# Minibinder against a Sphingomonadales HPt domain

## The target and its site

The target is an HPt domain-containing protein from Sphingomonadales; the sequence below may be one domain of it. HPt domains relay phosphoryl groups in bacterial signaling. The binder is a 64-residue minibinder. All structures and outcomes on this page were computed by a model, not measured, so whether any design binds is unknown.

Target sequence: MNMHTPNDHGLAERVRAHFPDAEGAELAHRVTLLRAIDHAAALRGSTDSWLAAECAKLAHDVASMFVFRRDESVDRLEEATRLSRNLVSAAMRAAALNDPVTPL

Starting design: MRRRRRLTRRERRLFRSLIRFVRRFFPPDSPRARRLRRRLRRILSRRGLSRDEIREFFRRAYRR

Co-folded model of the target and the binder:
């Protein structure tokens, strides 16, 4: 099954398929966690940076652990969301730092 | 040429938050907690922290 690419409409539908009652902040956080999963996966596949890949793996792990977690408070979802976003940002910054070609 | 990079204040705050997060949400010996800690230790090592500095990094995060 393909993961959703950057499409918030489809991300919200995926959350509602699992949590029909999700709305407001809960829905927003779970959508953001799905977005972090998709973004982290794309970074892993496209970066030559070891640091970027490892930060992306951390972001993916955190987000995937929480995106569909049942009976989770909005505060805990917010915490996971914030951490996942910051890890994706760290991965993006690491990926943006191009290493010069190092002669051997 | 290889350059050692110190952690920025933002990175220190982020990784400490990750350590605390793992402690709060997972049993200490869970496979997921071990995987996250192992990954973070690799990052810290690549950023130039020694084994003792990494140990202290985790210890300080647990105290707060």
């Amino acid at each position: 099954m393909n993961m959703h690419t950057p499409n918030d409409h489809g991300l919200a539908e995926r959350v509602r398929a699992h949590f029909p009652d999700a709305e407001g902040a809960e829905l927003a956080h779970r959508v953001t966690l799905l977005r972090a999963i998709d973004h982290a996966a794309a970074l892993r596949g496209s970066t030559d940076s070891w640091l970027a890949a490892e930060c992306a793996k951390l972001a993916h792990d955190v987000a995937s652990m929480f995106v569909f977690r049942r009976d989770e408070s909005v505060d805990r979802l917010e915490e996971a969301t914030r951490l996942s976003r910051n890890l994706v940002s760290a991965a993006m910054r690491a990926a943006a730092l191009n290493d010069p070609v190092t002669p051997l | 040429m290889r350059r050692r990079r110190r952690l920025t204040r933002r990175e220190r705050r982020l990784f400490r938050s990750l350590i605390r997060f793992v402690r709060r949400f997972f049993p200490p010996d869970s496979p997921r907690a071990r995987r996250l800690r192992r990954r973070l230790r690799r990052i810290l090592s690549r950023r130039g922290l020694s084994r003792d500095e990494i140990r202290e990094f985790f210890r300080r995060a647990y105290r707060r």

The site lies mostly on the target's helices, from W50 to F66 and from R76 to R93, with R69 in a loop. It mixes a greasy surface (L58, V62, M65, F66, L83, L87) with acids (E54, D61, E79) and bases (K57, R76, R93). The binder met it with two helices. From helix 1, L14, L18, F21 and F25 covered hydrophobic residues, while R24 paired with E79. From helix 2, L36 and I43 lay against the target's first stretch, and R39 and R42 formed salt bridges with its acids.

## Along helix 1

The first design carried two mutations, R to H at position 4 and R to W at position 10. R4, in a loop, had no lasting contact with the target; R10, on helix 1, lay against the target's R93, positive beside positive. The pair was predicted to improve binding, and this design became the current lead. H4 still touched nothing, while W10 rested on the target's N86, S89, A90 and R93. Swapping a repelling charge for a broad aromatic ring probably helped, though the two mutations were not separated.

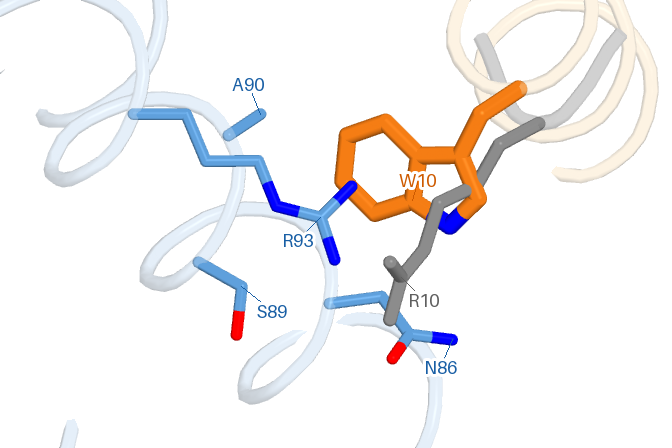
Binder mutation R to W at position 10, old side chain gray and new one orange, with target residues N86, S89, A90 and R93 in blue. Here and below, any dashes link polar atoms that lie close in one sampled model; the text goes by what most predictions agree on, which may be fewer bonds.

The next design changed V to T at position 22 on helix 1, where the valine made no lasting contact with the target. Curator note — with T22 in place, the binder plausibly bound the target worse, by prediction, and the lead stayed. T22 made no contact either. The salt bridge between the binder's R42 and the target's E54 disappeared, but the contacts do not show why a change at position 22 would matter.

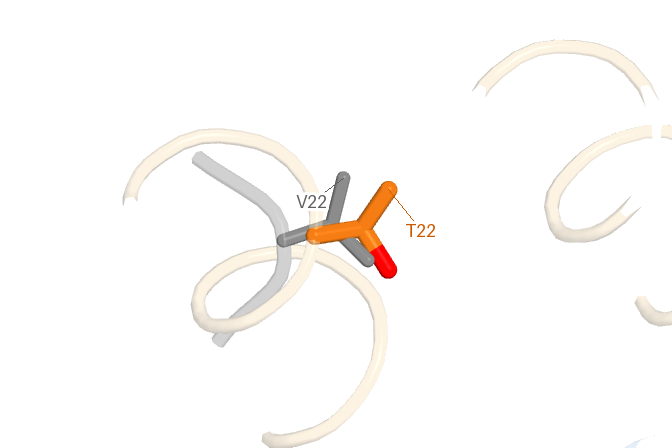
Binder mutation V to T at position 22, with no target residue close enough to be drawn.

Change: F to G at position 21 and F to R at position 25, both on helix 1. F21 filled a space among the target's V62, F66, E79, A80 and L83; F25 covered F66 and R76. Predicted effect on the binder's hold on the target: much looser, so the lead was kept. The model gave no reliable placement for this variant, so its contacts cannot be read. Losing two aromatic side chains from a greasy surface likely hurt, but the shares of G21 and R25 are unknown.

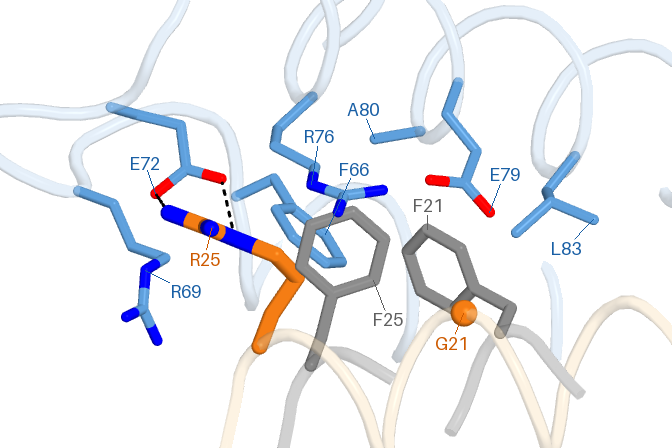
Binder mutations F to G at position 21 and F to R at position 25, near target residues F66, R76, E79, A80 and L83.

## The hydrophobic contacts of both helices

Another design combined F to N at position 26, in the loop after helix 1, with I to T at position 43 on helix 2. F26 sat against the target's M65, and I43 against L51, E54 and L58. The interaction made by this variant was predicted to lose a great deal of strength against the current lead, which stayed in place. Again the pose was too uncertain to read. Both mutations put polar groups where hydrophobic ones had been, a likely cost that this pair cannot divide.

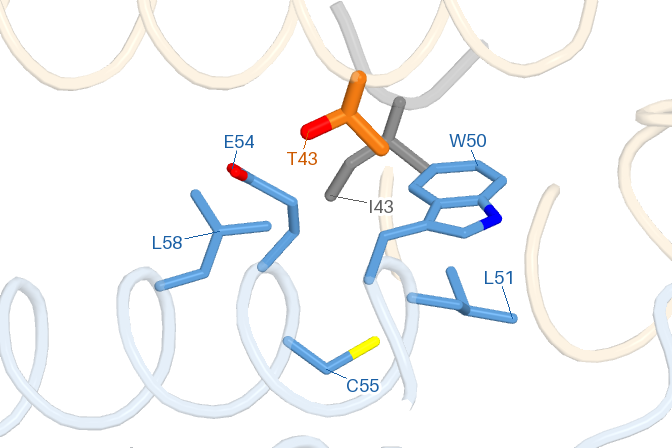
Binder mutation I to T at position 43, near target residues W50, L51, E54, C55 and L58.

Then came F to Y at position 21 alone, testing the ring that touched V62, F66, E79, A80 and L83 on the target. Per the run, it appeared to compromise predicted binding severely, and the lead did not change. Y21 kept most of those neighbors but lost V62, and its side chain hydrogen-bonded to the target backbone at R76 and A80. The new bonds evidently did not compensate; the added polar hydroxyl may suit this greasy spot poorly.

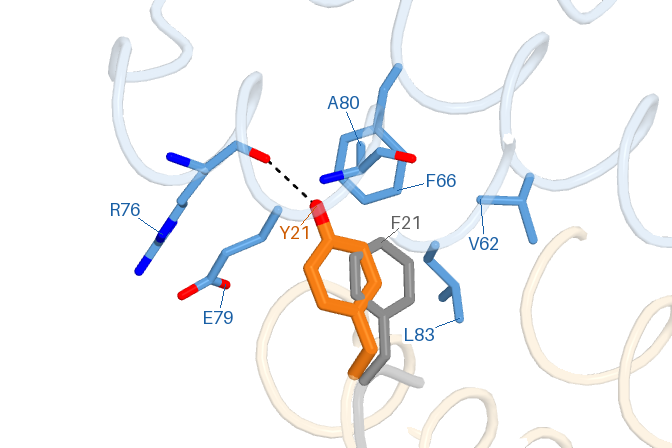
Binder mutation F to Y at position 21, near target residues V62, F66, R76, E79, A80 and L83.

Two helix 1 mutations followed together, F to N at position 15 and F to L at position 21. F15 only grazed the target's C55 and L87, while F21 held its full set of hydrophobic neighbors. The pair was predicted to weaken binding greatly and was not carried forward. No dependable pose emerged, so the new contacts are unknown. Leucine is greasy but smaller than phenylalanine and not aromatic, which may have left the space underfilled; N15 may have contributed too.

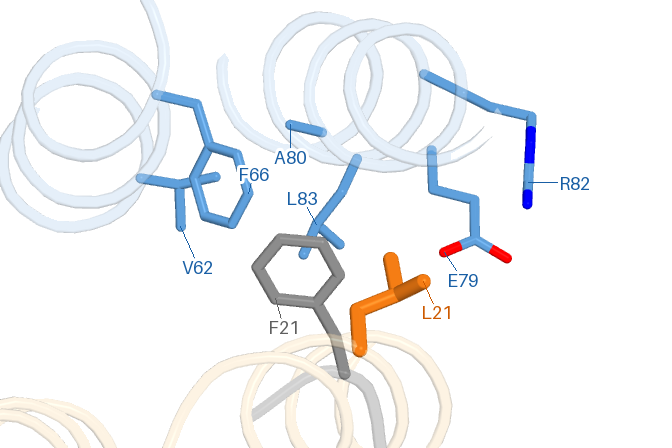
Binder mutation F to L at position 21, laid onto the earlier design's pose, near target residues V62, F66, E79, A80 and L83.

Position 43 was next changed on its own, I to T. The isoleucine had lain against the target's L51, E54 and L58. Curator note — with T43 in place, the binder plausibly bound the target much worse, by prediction; the lead remained. T43 touched W50 and E54 but no longer L51 or L58. This isolates the mutation: a smaller, more polar side chain probably gave up useful hydrophobic contact.

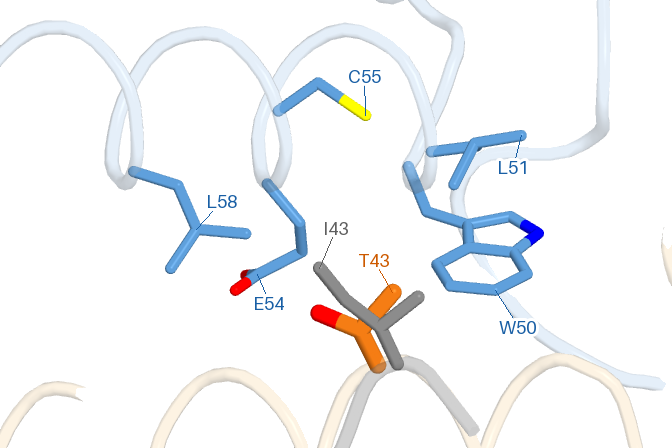
Binder mutation I to T at position 43, shown alone, near target residues W50, L51, E54, C55 and L58.

Change: L to I at position 14 on helix 1, where the leucine touched the target's N86 and L87. Predicted effect on the binder's hold on the target: looser, and the lead was kept. I14 met the same two residues, so the contact list does not explain the drop. The two side chains are equally greasy but differently branched, so shape may matter here.

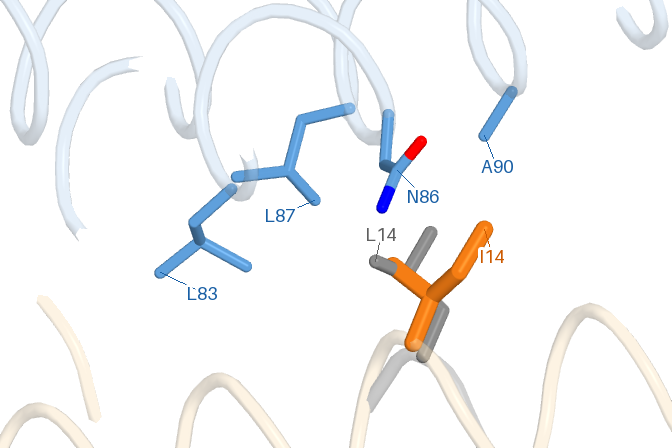
Binder mutation L to I at position 14, near target residues L83, N86, L87 and A90.

## Charged positions around the site

The following design carried R to S at position 42 on helix 2. R42 lay over the target's W50 and formed a salt bridge with E54. The interaction made by the S42 variant was predicted to keep about the strength of the current lead, and R42 was retained. S42 hardly reached W50 and lost the salt bridge, while the binder's I43 gained contact with W50. That gain may have offset the loss, and the arginine looks dispensable in this setting.

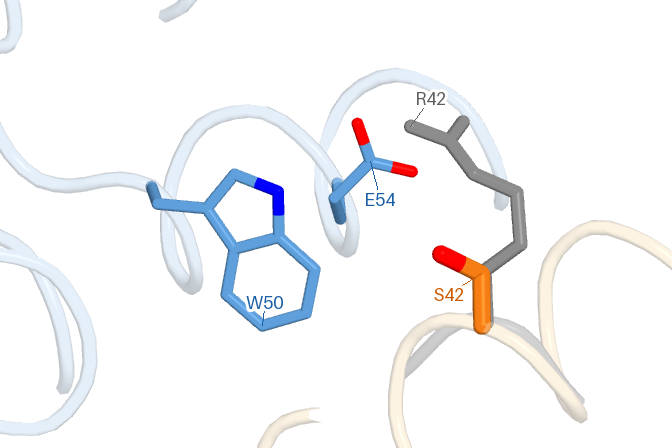
Binder mutation R to S at position 42, near target residues W50 and E54.

On helix 1, R24 was changed to E. The arginine had formed a salt bridge with the target's E79. Per the run, this mutation appeared to compromise predicted binding, and the lead stood. E24 paired with the target's R76 instead, but now sat near E79, negative beside negative. That repulsion probably outweighed the new salt bridge.

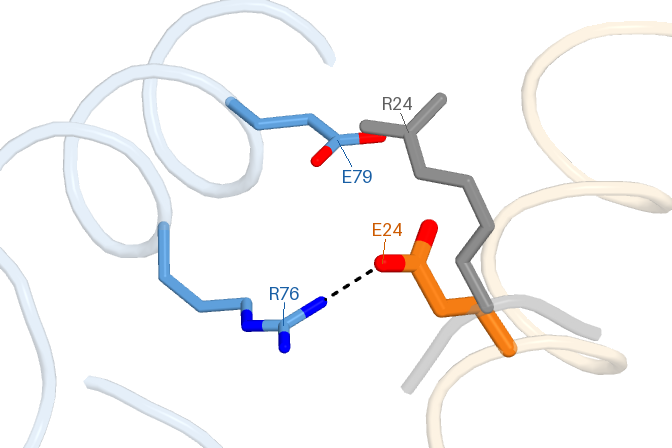
Binder mutation R to E at position 24, near target residues R76 and E79.

Near the start of helix 1, E11 was changed to D. The glutamate had no lasting contact with the target. The mutation was predicted to weaken binding greatly, and it was dropped. D11 formed a salt bridge with the target's R93, but the neighboring W10 lost its contacts with S89, A90 and R93. Losing that broad aromatic contact plausibly cost more than one salt bridge returned.

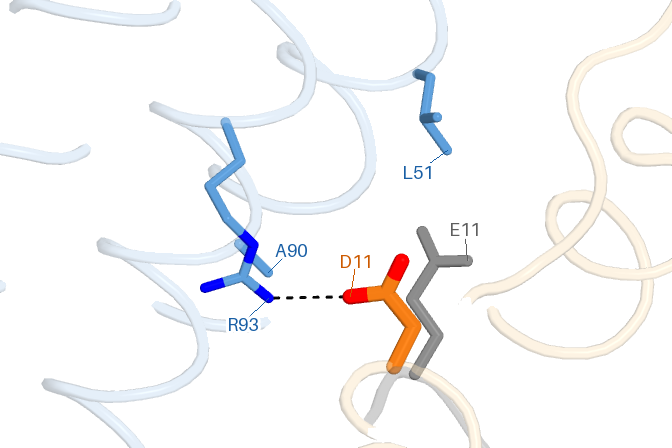
Binder mutation E to D at position 11, near target residues L51, A90 and R93.

## The W50 end of helix 2

The next design changed R to L at position 46, where the arginine lay over the target's W50. Curator note — with L46 in place, the binder plausibly bound the target better, by prediction, and this became the current lead. L46 touched W50, L51, E54 and V101. A greasy side chain likely suits this largely hydrophobic patch better than a charged one.

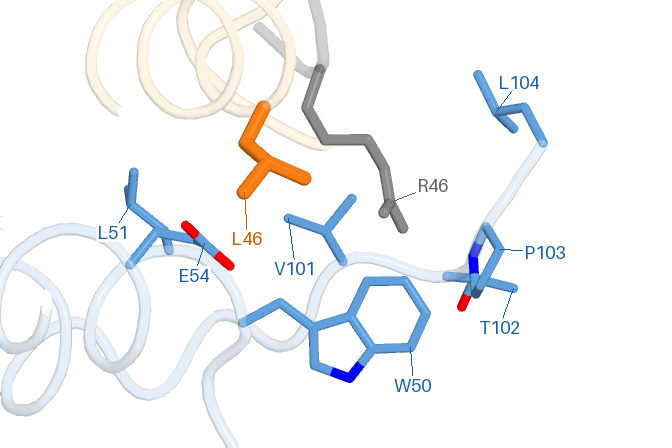
Binder mutation R to L at position 46, near target residues W50, L51, E54 and V101.

Change: R to K at position 24 and R to H at position 47. On the new lead, R24 held its salt bridge with the target's E79, and R47, on helix 2, rested on L51. Predicted effect on the binder's hold on the target: looser, so neither mutation was kept. K24 preserved the salt bridge and H47 still touched L51. Several contacts shifted elsewhere, but they do not clearly explain the loss or assign it to either mutation.

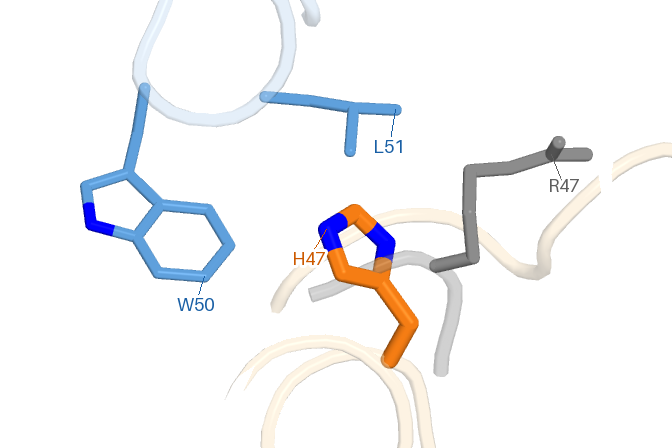
Binder mutation R to H at position 47, near target residues W50 and L51.

## Position 18 and its surroundings

This design paired L to Y at position 18 on helix 1 with F to E at position 26 in the loop. L18 touched the target's L58 and L83; F26 touched M65 and F66. The interaction made by the variant was predicted to lose strength against the current lead, which stayed. Y18 met L58 and V62 but not L83, and E26 kept only M65. The binder's R35 also lost its salt bridge with D61. Added polarity and charge in greasy surroundings may have hurt, with the two effects unseparated.

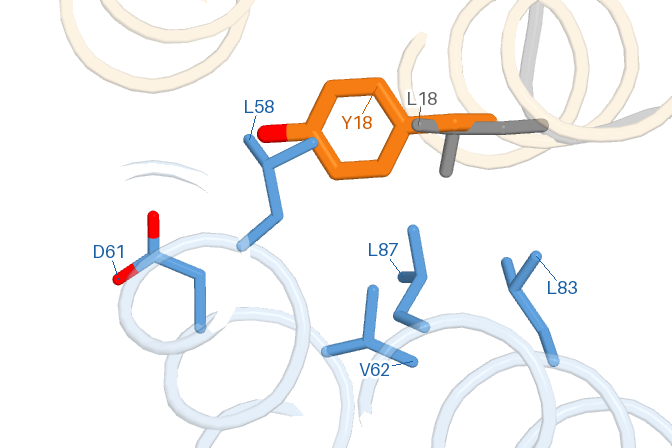
Binder mutation L to Y at position 18, near target residues L58, D61, V62, L83 and L87.

Position 18 was then changed from L to F, together with R to P at position 47. L18 again started from L58 and L83 on the target, and R47 from L51. Per the run, the pair appeared to compromise predicted binding severely, and the lead was unchanged. F18 kept both neighbors and added V62, whereas P47 touched nothing on the target. Proline fits poorly within a helix, so P47 may be the main problem, but this design cannot prove it.

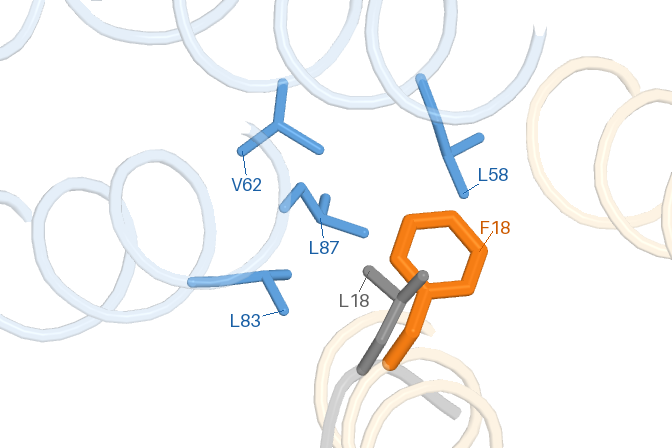
Binder mutation L to F at position 18, near target residues L58, V62, L83 and L87.

At position 47, R was next changed to G alone, removing the side chain that rested on the target's L51. This was predicted to weaken binding greatly, and R47 remained in the lead. G47 came only marginally near W50, and the binder's R39 lost its salt bridge with E54. With no side chain, glycine could not replace the arginine's contact with L51, which probably contributed.

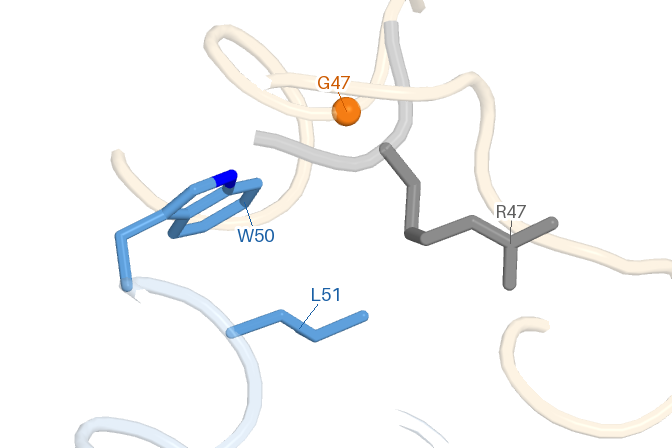
Binder mutation R to G at position 47, near target residues W50 and L51.

Two helix 1 mutations were then combined, L to A at position 18 and F to M at position 25. L18 touched L58 and L83 on the target; F25 touched F66 and R76. Curator note — with both in place, the binder plausibly bound the target better, by prediction, and this became the current lead. A18 kept only L83, while M25 held F66 and R76 and added E79. The long, greasy methionine may have helped, but neither mutation was tried alone.

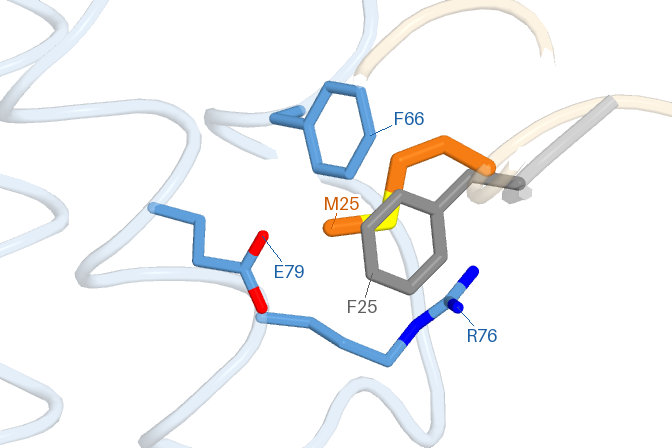
Binder mutation F to M at position 25, near target residues F66, R76 and E79.

Change: L to F at position 14 and F to L at position 21. In this lead, L14 touched the target's N86 and L87, and F21 still spanned V62, F66, E79, A80 and L83. Predicted effect on the binder's hold on the target: much looser, so both were rejected. F14 added L83, but L21 kept only E79 and L83. The smaller side chain at position 21 probably lost valuable contact, though F14 may have added to the damage.

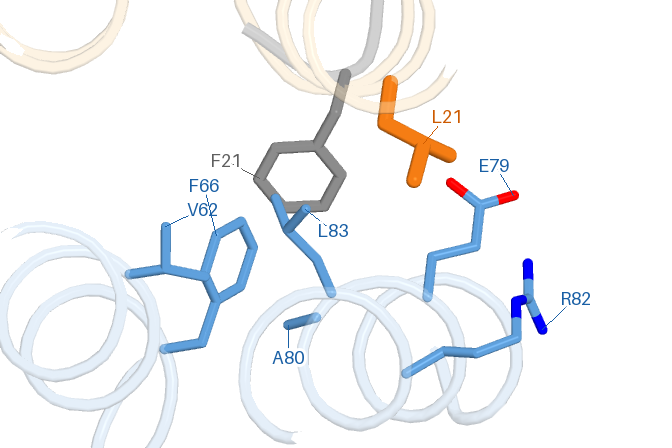
Binder mutation F to L at position 21, near target residues V62, F66, E79, A80 and L83.

## The resulting design

The overall best was the lead carrying H4, W10, A18, M25 and L46. It was predicted to bind far better than the starting design, with a confidently modelled interface.

Final design: MRRHRRLTRWERRLFRSAIRFVRRMFPPDSPRARRLRRRLRRILSLRGLSRDEIREFFRRAYRR

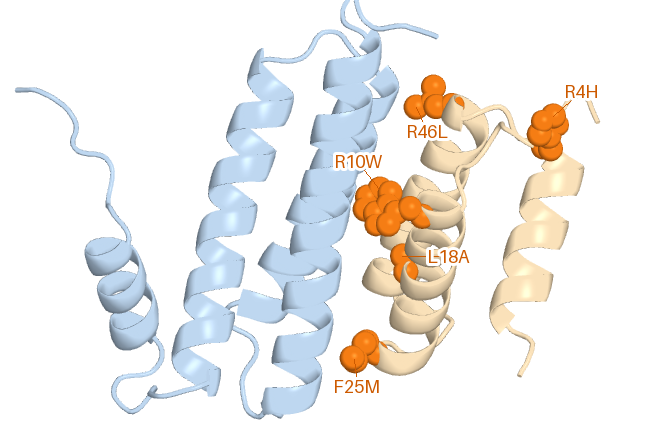
The whole final complex, with the target in pale blue, the binder in pale orange and the side chains that differ from the start as orange spheres.

## What this target wants from a binder

The predictions favor a greasy, well-shaped surface on helix 1. Position 21 wants phenylalanine: tyrosine alone was much worse, and glycine and leucine fared badly in combinations. Leucine is favored at position 14, since even isoleucine cost strength. Position 10 appears to suit tryptophan beside the target's S89, A90 and R93, and E11 is best left alone. Alanine at 18 and methionine at 25 worked as a pair, so their separate value is open. Larger aromatics at 18 failed only alongside other mutations.

On helix 2, the predictions favor isoleucine at 43 and leucine at 46, facing the target's W50, L51 and E54 region. Threonine at 43 should be avoided. Arginine at 47 is worth keeping: glycine alone was much worse, while histidine and proline also lost ground in pairs.

Charge should complement the target. A positive residue at 24 suits E79; glutamate there was worse, and lysine remains unresolved because it was tried with H47. R35 and R39 form salt bridges with the target's acids in the final model but were never varied, so their importance is only inferred. R42 looked replaceable by serine, at least before L46 was introduced. A new salt bridge or hydrogen bond is not enough by itself if it disturbs the hydrophobic contacts, as D11 and Y21 suggest.